The starting design was a 63-residue minibinder that lay along an exposed strand and the neighboring helices of its target, a bacterial plasmid stabilization system protein.

Target sequence: MTNLNENINYTVVISIDAGEFFESASATLQKKLNRCFERLKINPRNHPNIKSLKGELSGYYRYRVGDYRVIYEINDDLKLVTIIFIAYRSKVYE

Starting design: EKLVYYINPDDFADEEMTPEEIEAARQEAIAIVKARFPGAKNLEFSVKTYKDGRPYAPLSFER

Predicted complex (target, then binder):
């Protein structure tokens, strides 16, 4: 690679439920979700598709992937991103 | 809690994984999980395919 674009700073793990969603997704959605996971390895906070959540989901983040939202938490001490679930946008209001 | 760590498919050939690639992926995944989760238990490795046919290798575990 002529340019190492970003350093990987985090490990991404996925809940069983989010993994099942991923395995059932279309090929196109799987590719987009993989790109999301790669971005989260590099910087889980600073991206146009990332938002910190409020209300009942305070302390969680979401990454927008088309009509879906990837909900995750960050543990900076462990350098860890845990994908909690993936859901359609209307289920992620708070 | 059960979690899954998997090797990104961009690290493999577009086709099937050889036995050597499978073993390397297993050892790498175990090493990463144990480094990040020292108390990890019930590690279960498998080889699966994405819908587009590319392989990936999830490692599930209890943290």
């Amino acid at each position: 690679m002529t340019n190492l674009n970003e350093n990987i700073n985090y490990t991404v793990v996925i809940s069983i439920d989010a993994g099942e969603f991923f395995e059932s997704a279309s090929a196109t959605l799987q590719k987009k979700l993989n790109r999301c996971f790669e971005r989260l390895k590099i910087n889980p906070r600073n991206h146009p598709n990332i938002k910190s959540l409020k209300g009942e989901l305070s302390g969680y983040y979401r990454y927008r992937v088309g009509d879906y939202r990837v909900i995750y938490e960050i543990n900076d001490d462990l350098k860890l991103v845990t994908i909690i679930f993936i859901a359609y946008r209307s289920k992620v209001y708070e | 809690e059960k979690l899954v760590y998997y090797i990104n498919p961009d690290d493999f050939a577009d086709e099937e994984m050889t036995p050597e690639e499978i073993e390397a992926a297993r050892q790498e995944a175990i090493a990463i999980v144990k480094a990040r989760f020292p108390g990890a238990k019930n590690l279960e490795f498998s080889v699966k395919t994405y819908k587009d046919g590319r392989p990936y290798a999830p490692l599930s575990f209890e943290r």

On the binder's first strand, V4 made a backbone hydrogen bond with target I14, while L3 and Y5 covered target V13. On its second strand, K48 formed a salt bridge with target E23, and Y50 rested against target F22 and hydrogen-bonded to target N34. Each trial mutated the template, meaning the best design so far. All structures and binding effects came from computation, not measurement.

## Trial 1

In silico, the affinity of Y6F/N8Y/A29L declined relative to the template. The variant could not be placed reliably. It removed the groups through which binder Y6 and N8 had hydrogen-bonded to target N34 and E38, a plausible cost, although A29L may also have contributed.

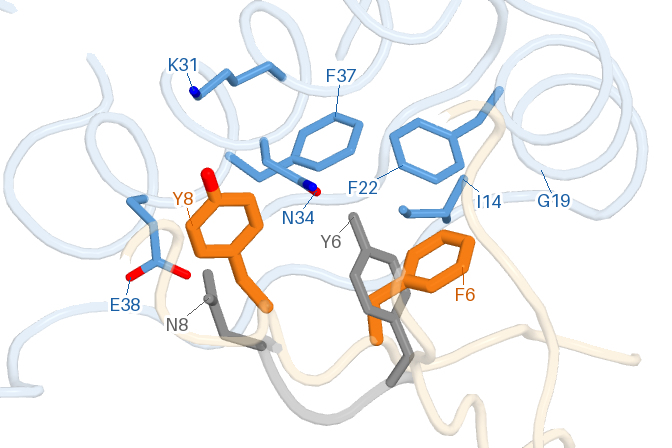
Y6F/N8Y near target N34, F37 and E38, with old side chains gray, new ones orange and target residues blue. Only one of the repeated predictions is pictured each time, with dashes for its possible hydrogen bonds; only those that persist from model to model count as bonds in the text.

## Trial 2

The predicted grip of K2Y/K48F/Y50Q on the target loosened. No dependable pose emerged, but phenylalanine cannot keep the salt bridge to target E23, and glutamine lacks the ring that had met target F22. Binder K2 had touched target I16, so any of the mutations could have mattered.

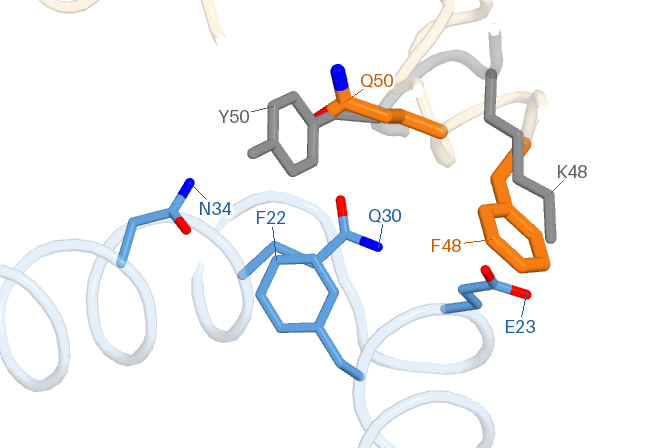
Y50Q/K48F overlaid on the template pose, near target F22, E23 and N34.

## Trial 3

Against the target, L3A/V4M made for a worse predicted binder. Its placement was uncertain. Alanine may have covered target V13 less well than leucine, but the two mutations were not separated.

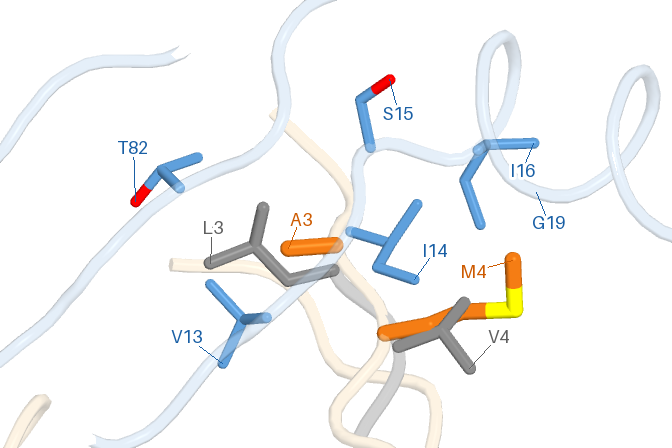
V4M/L3A near target V13, I14 and I16.

## Trial 4

With V4M/D11N/F37V, computed binding went up sharply, and this variant became the template. Binder M4 kept the backbone bond to target I14, and its longer side chain reached target I16 and G19. Binder V37 retained target L80 but released target V13, while binder N11 made no lasting contact. Binder L3, I32 and P38 gained packing against target S15, T11 and L78, respectively. This broader packing probably helped, though V4M had also appeared in the unfavorable trial 3 and cannot be credited alone.

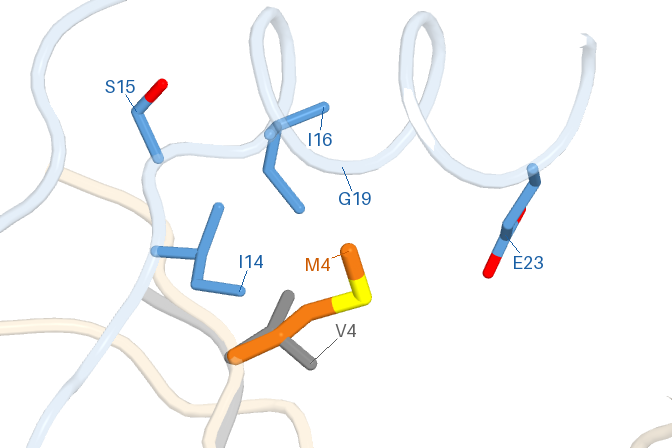
V4M near target I14, I16 and G19.

## Trial 5

The modelled verdict on I32H/K51F was much worse binding. Binder H32 added a hydrogen bond to target T11, but binder F51 lost lysine's bonds to the backbone of target S24 and A25, along with its contacts to target A27 and Q30. Binder Y50 also lost packing on target N34. This target loop appeared to prefer a hydrogen-bond donor to a nonpolar ring.

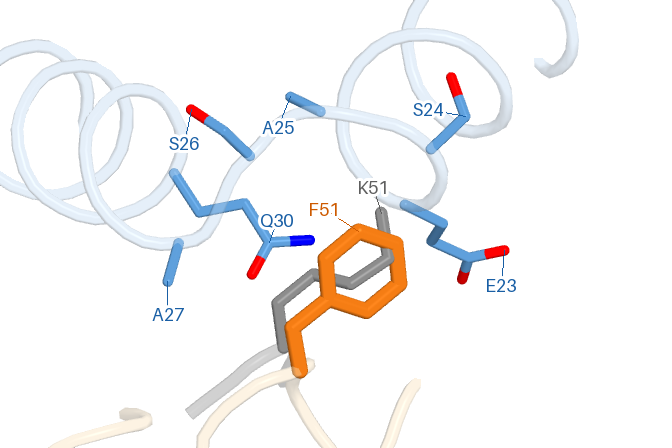
K51F near target S24, A25, S26 and Q30.

## Trial 6

In silico, the affinity of I32Y/R36Q fell far below the template's. Both original residues had touched target T11, and the arginine had also hydrogen-bonded to it and to the backbone of target K79. Crowding by tyrosine or glutamine's shorter reach might explain the loss, but no reliable pose was available.

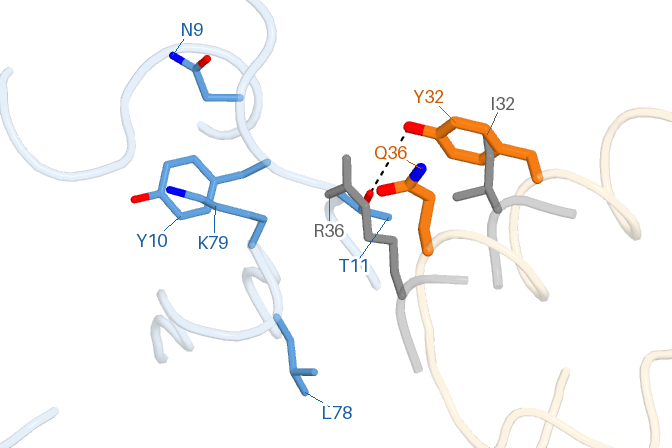
R36Q/I32Y near target T11 and K79.

## Trial 7

The modelled grip of M4T/V37F/Y50F loosened. Binder T4 kept its backbone pairing but did not reach target I16 or G19, and binder F50, lacking a hydroxyl, lost target N34. Binder F37 regained target V13, while binder P38 left target L78. The losses apparently outweighed the gains.

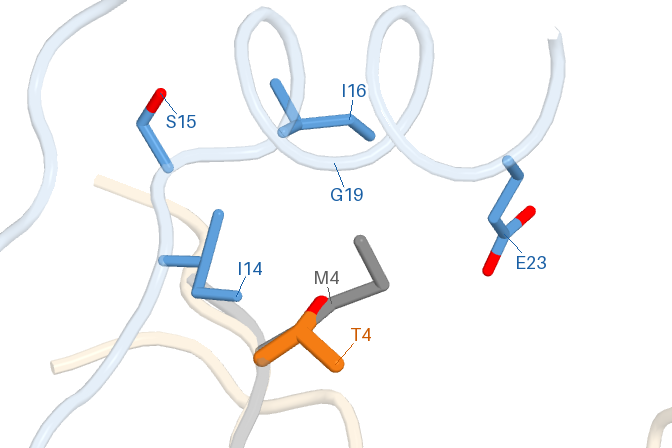
M4T near target I14, I16 and G19.

## Trial 8

Y5R/S60D made for a better predicted binder and was carried forward. Whereas binder Y5 had lain over target T11 and V13, R5 packed against target I14 and I16 and formed a salt bridge with target E23. The strand pairing shifted: R5 took over the backbone bond to target I14 from binder M4, and binder L3 gained one to target I16. Binder D60 only grazed target I16. Longer pairing and complementary charge plausibly supplied the gain.

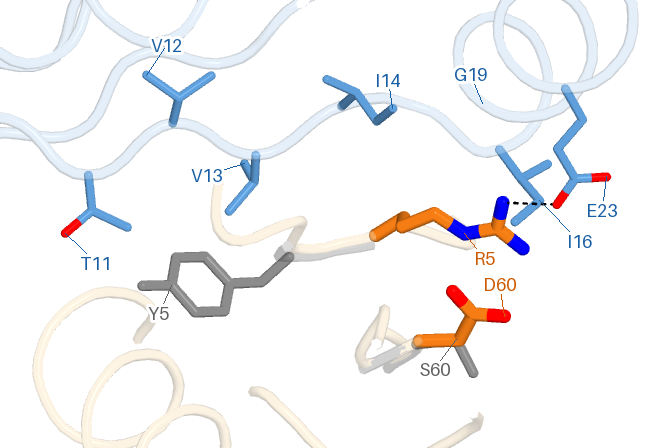
Y5R/S60D near target I14, I16 and E23.

## Trial 9

With Y50H/R54E, computed binding went down steeply, and the pose was unresolved. The smaller histidine may have failed to span target F22 and N34 as tyrosine had. Binder R54 had no persistent contact, leaving the role of its charge reversal unclear.

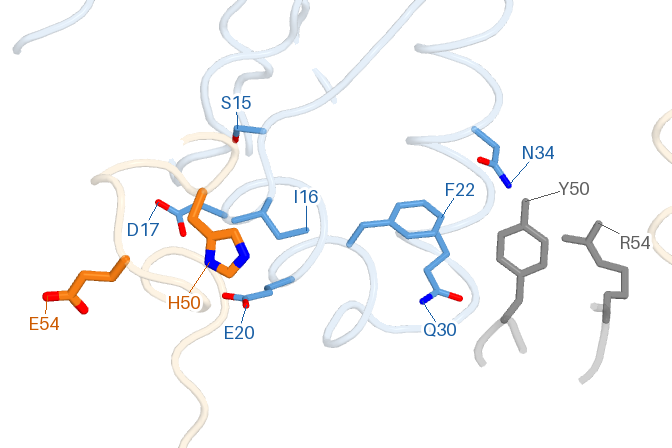
Y50H/R54E overlaid on the template pose, near target E20, F22 and N34.

## Trial 10

The predicted verdict on L3Y/I32S/R54E was much weaker binding. No trustworthy pose was found. Binder L3 and I32 had packed against target I16 and T11, respectively; a bulky ring and a small polar group may have fitted these sites poorly, although R54E again confounded the comparison.

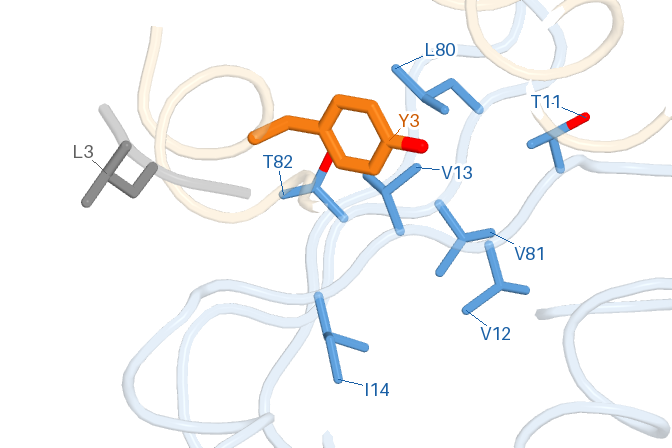
L3Y overlaid on the template pose, near target V13, I14 and T82.

## Trial 11

In silico, the affinity of Y50Q/Y56K declined greatly. Both binder tyrosines had rested against target F22, so loss of aromatic packing was a likely cause, though the variant's placement was uncertain.

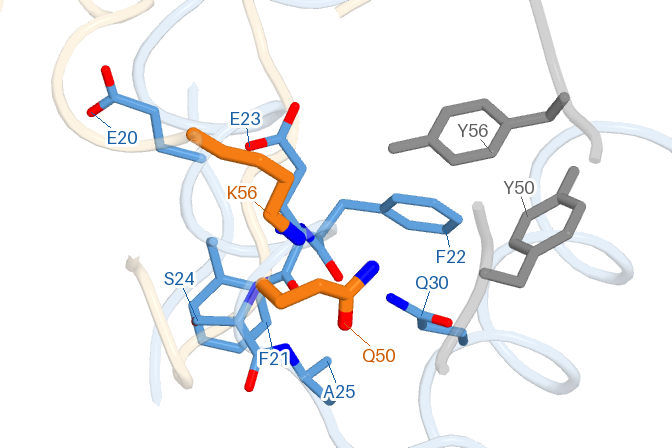
Y50Q/Y56K overlaid on the template pose, near target F22, E23 and Q30.

## Trial 12

The predicted grip of D10Y/P38Y loosened greatly. Replacing binder D10 removed a like charge near target E38, which might have helped, but binder P38 had touched target L78 and may have shaped its own loop. Without a reliable pose, the contacts did not settle the cause.

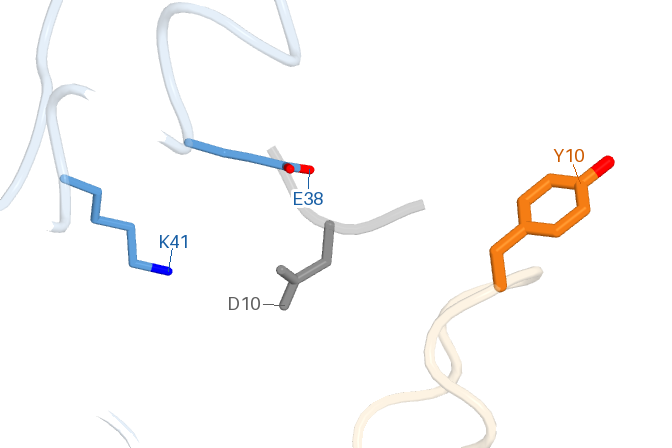
D10Y overlaid on the template pose, near target E38 and K41.

## Trial 13

L3S/R36N made for a better modelled binder and became the template. Binder S3 kept the backbone bond to target I16 without leucine's packing. Binder N36 still touched target T11 but lost arginine's hydrogen bonds. Meanwhile, binder M4 gained target V13 and binder D60 settled against target I16, suggesting that a closer fit elsewhere compensated.

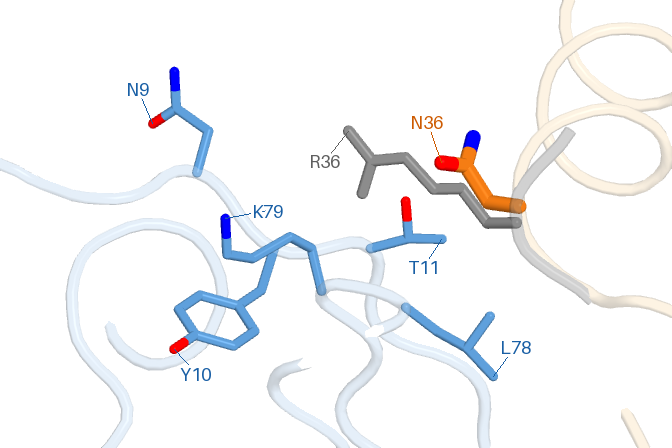
R36N near target T11 and K79.

## Trial 14

With R5M/Y50F/F61V, computed binding dropped sharply, and no dependable pose emerged. The mutations removed a charge paired with target E23, the hydroxyl bonded to target N34 and a ring covering target V13. Any of these could have contributed.

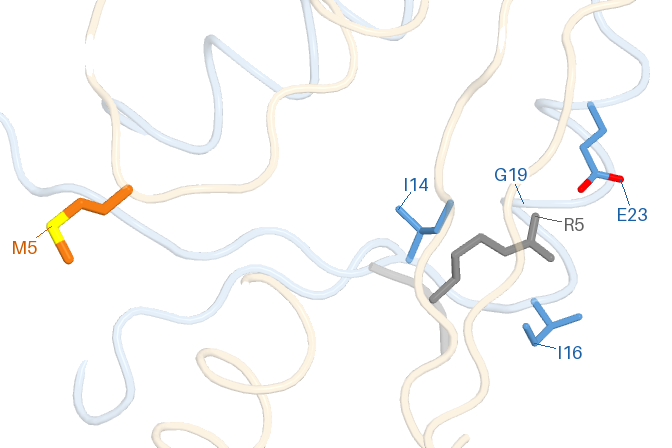
R5M overlaid on the template pose, near target I14 and E23.

## Trial 15

The modelled verdict on R5M/D60W was far weaker binding. Binder M5 retained its backbone bond and packing with target I14, and binder W60 still met target I16. However, the arginine's salt bridge to target E23 disappeared, as did packing there by binder K48. A new hydrogen bond from binder Y56 to target E23 apparently could not replace the charge pairing, although D60W may have shared the blame.

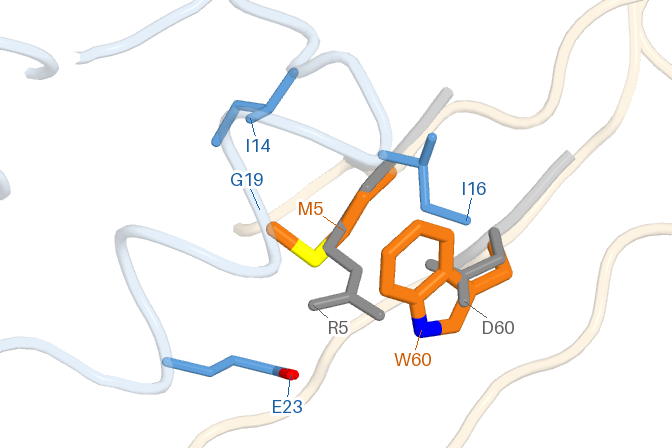
R5M/D60W near target I14, I16 and E23.

## Trial 16

In silico, the affinity of S3A/Y50F fell far below the template's. Binder A3 touched target I16 but lost the backbone bond, and binder F50 kept target F22 and Q30 but lost target N34. Binder K51 also lost its bonds to target S24 and A25. These missing hydrogen bonds probably outweighed new ones from binder R54 and Y56.

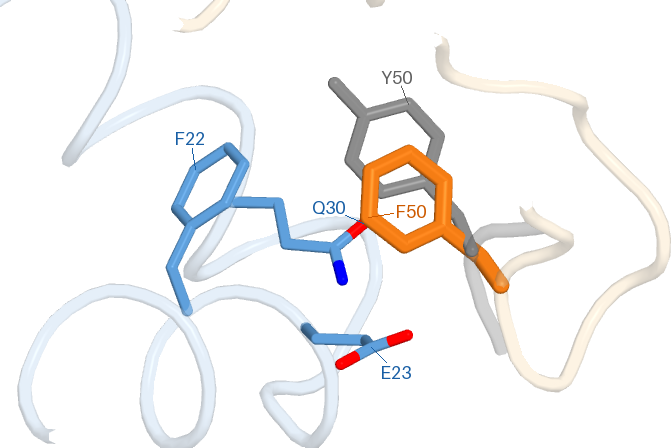
Y50F near target F22, E23 and Q30, with the template overlaid on the variant's pose.

## Final design

The best design came from trial 13 and carried L3S/V4M/Y5R/D11N/R36N/F37V/S60D. It was predicted to bind far better than the starting design, with a confidently modelled interface.

Final sequence: EKSMRYINPDNFADEEMTPEEIEAARQEAIAIVKANVPGAKNLEFSVKTYKDGRPYAPLDFER

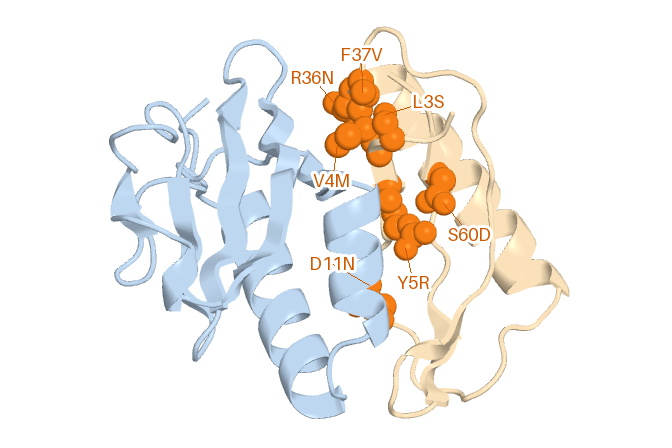
The final complex, with the target pale blue, the binder pale orange and side chains differing from the start as orange spheres.

The predictions favored a binder strand paired through the backbone of positions 3 and 5 to target I16 and I14. Serine sufficed at position 3, alongside a long nonpolar methionine at 4 and a positive arginine at 5, which joined binder K48 at target E23. Binder Y50 supplied both a ring for target F22 and a hydroxyl for target N34, while binder K51 donated hydrogen bonds to the backbone of target S24 and A25. Binder Y6, Y56 and F61 added aromatic packing, and the compact V37 and P38 met target L80 and L78.

Because mutations were always combined, individual preferences remained inferences. The predictions argued against removing the charge at binder position 5, replacing Y50 even with phenylalanine, or exchanging K48 or K51 for nonpolar rings.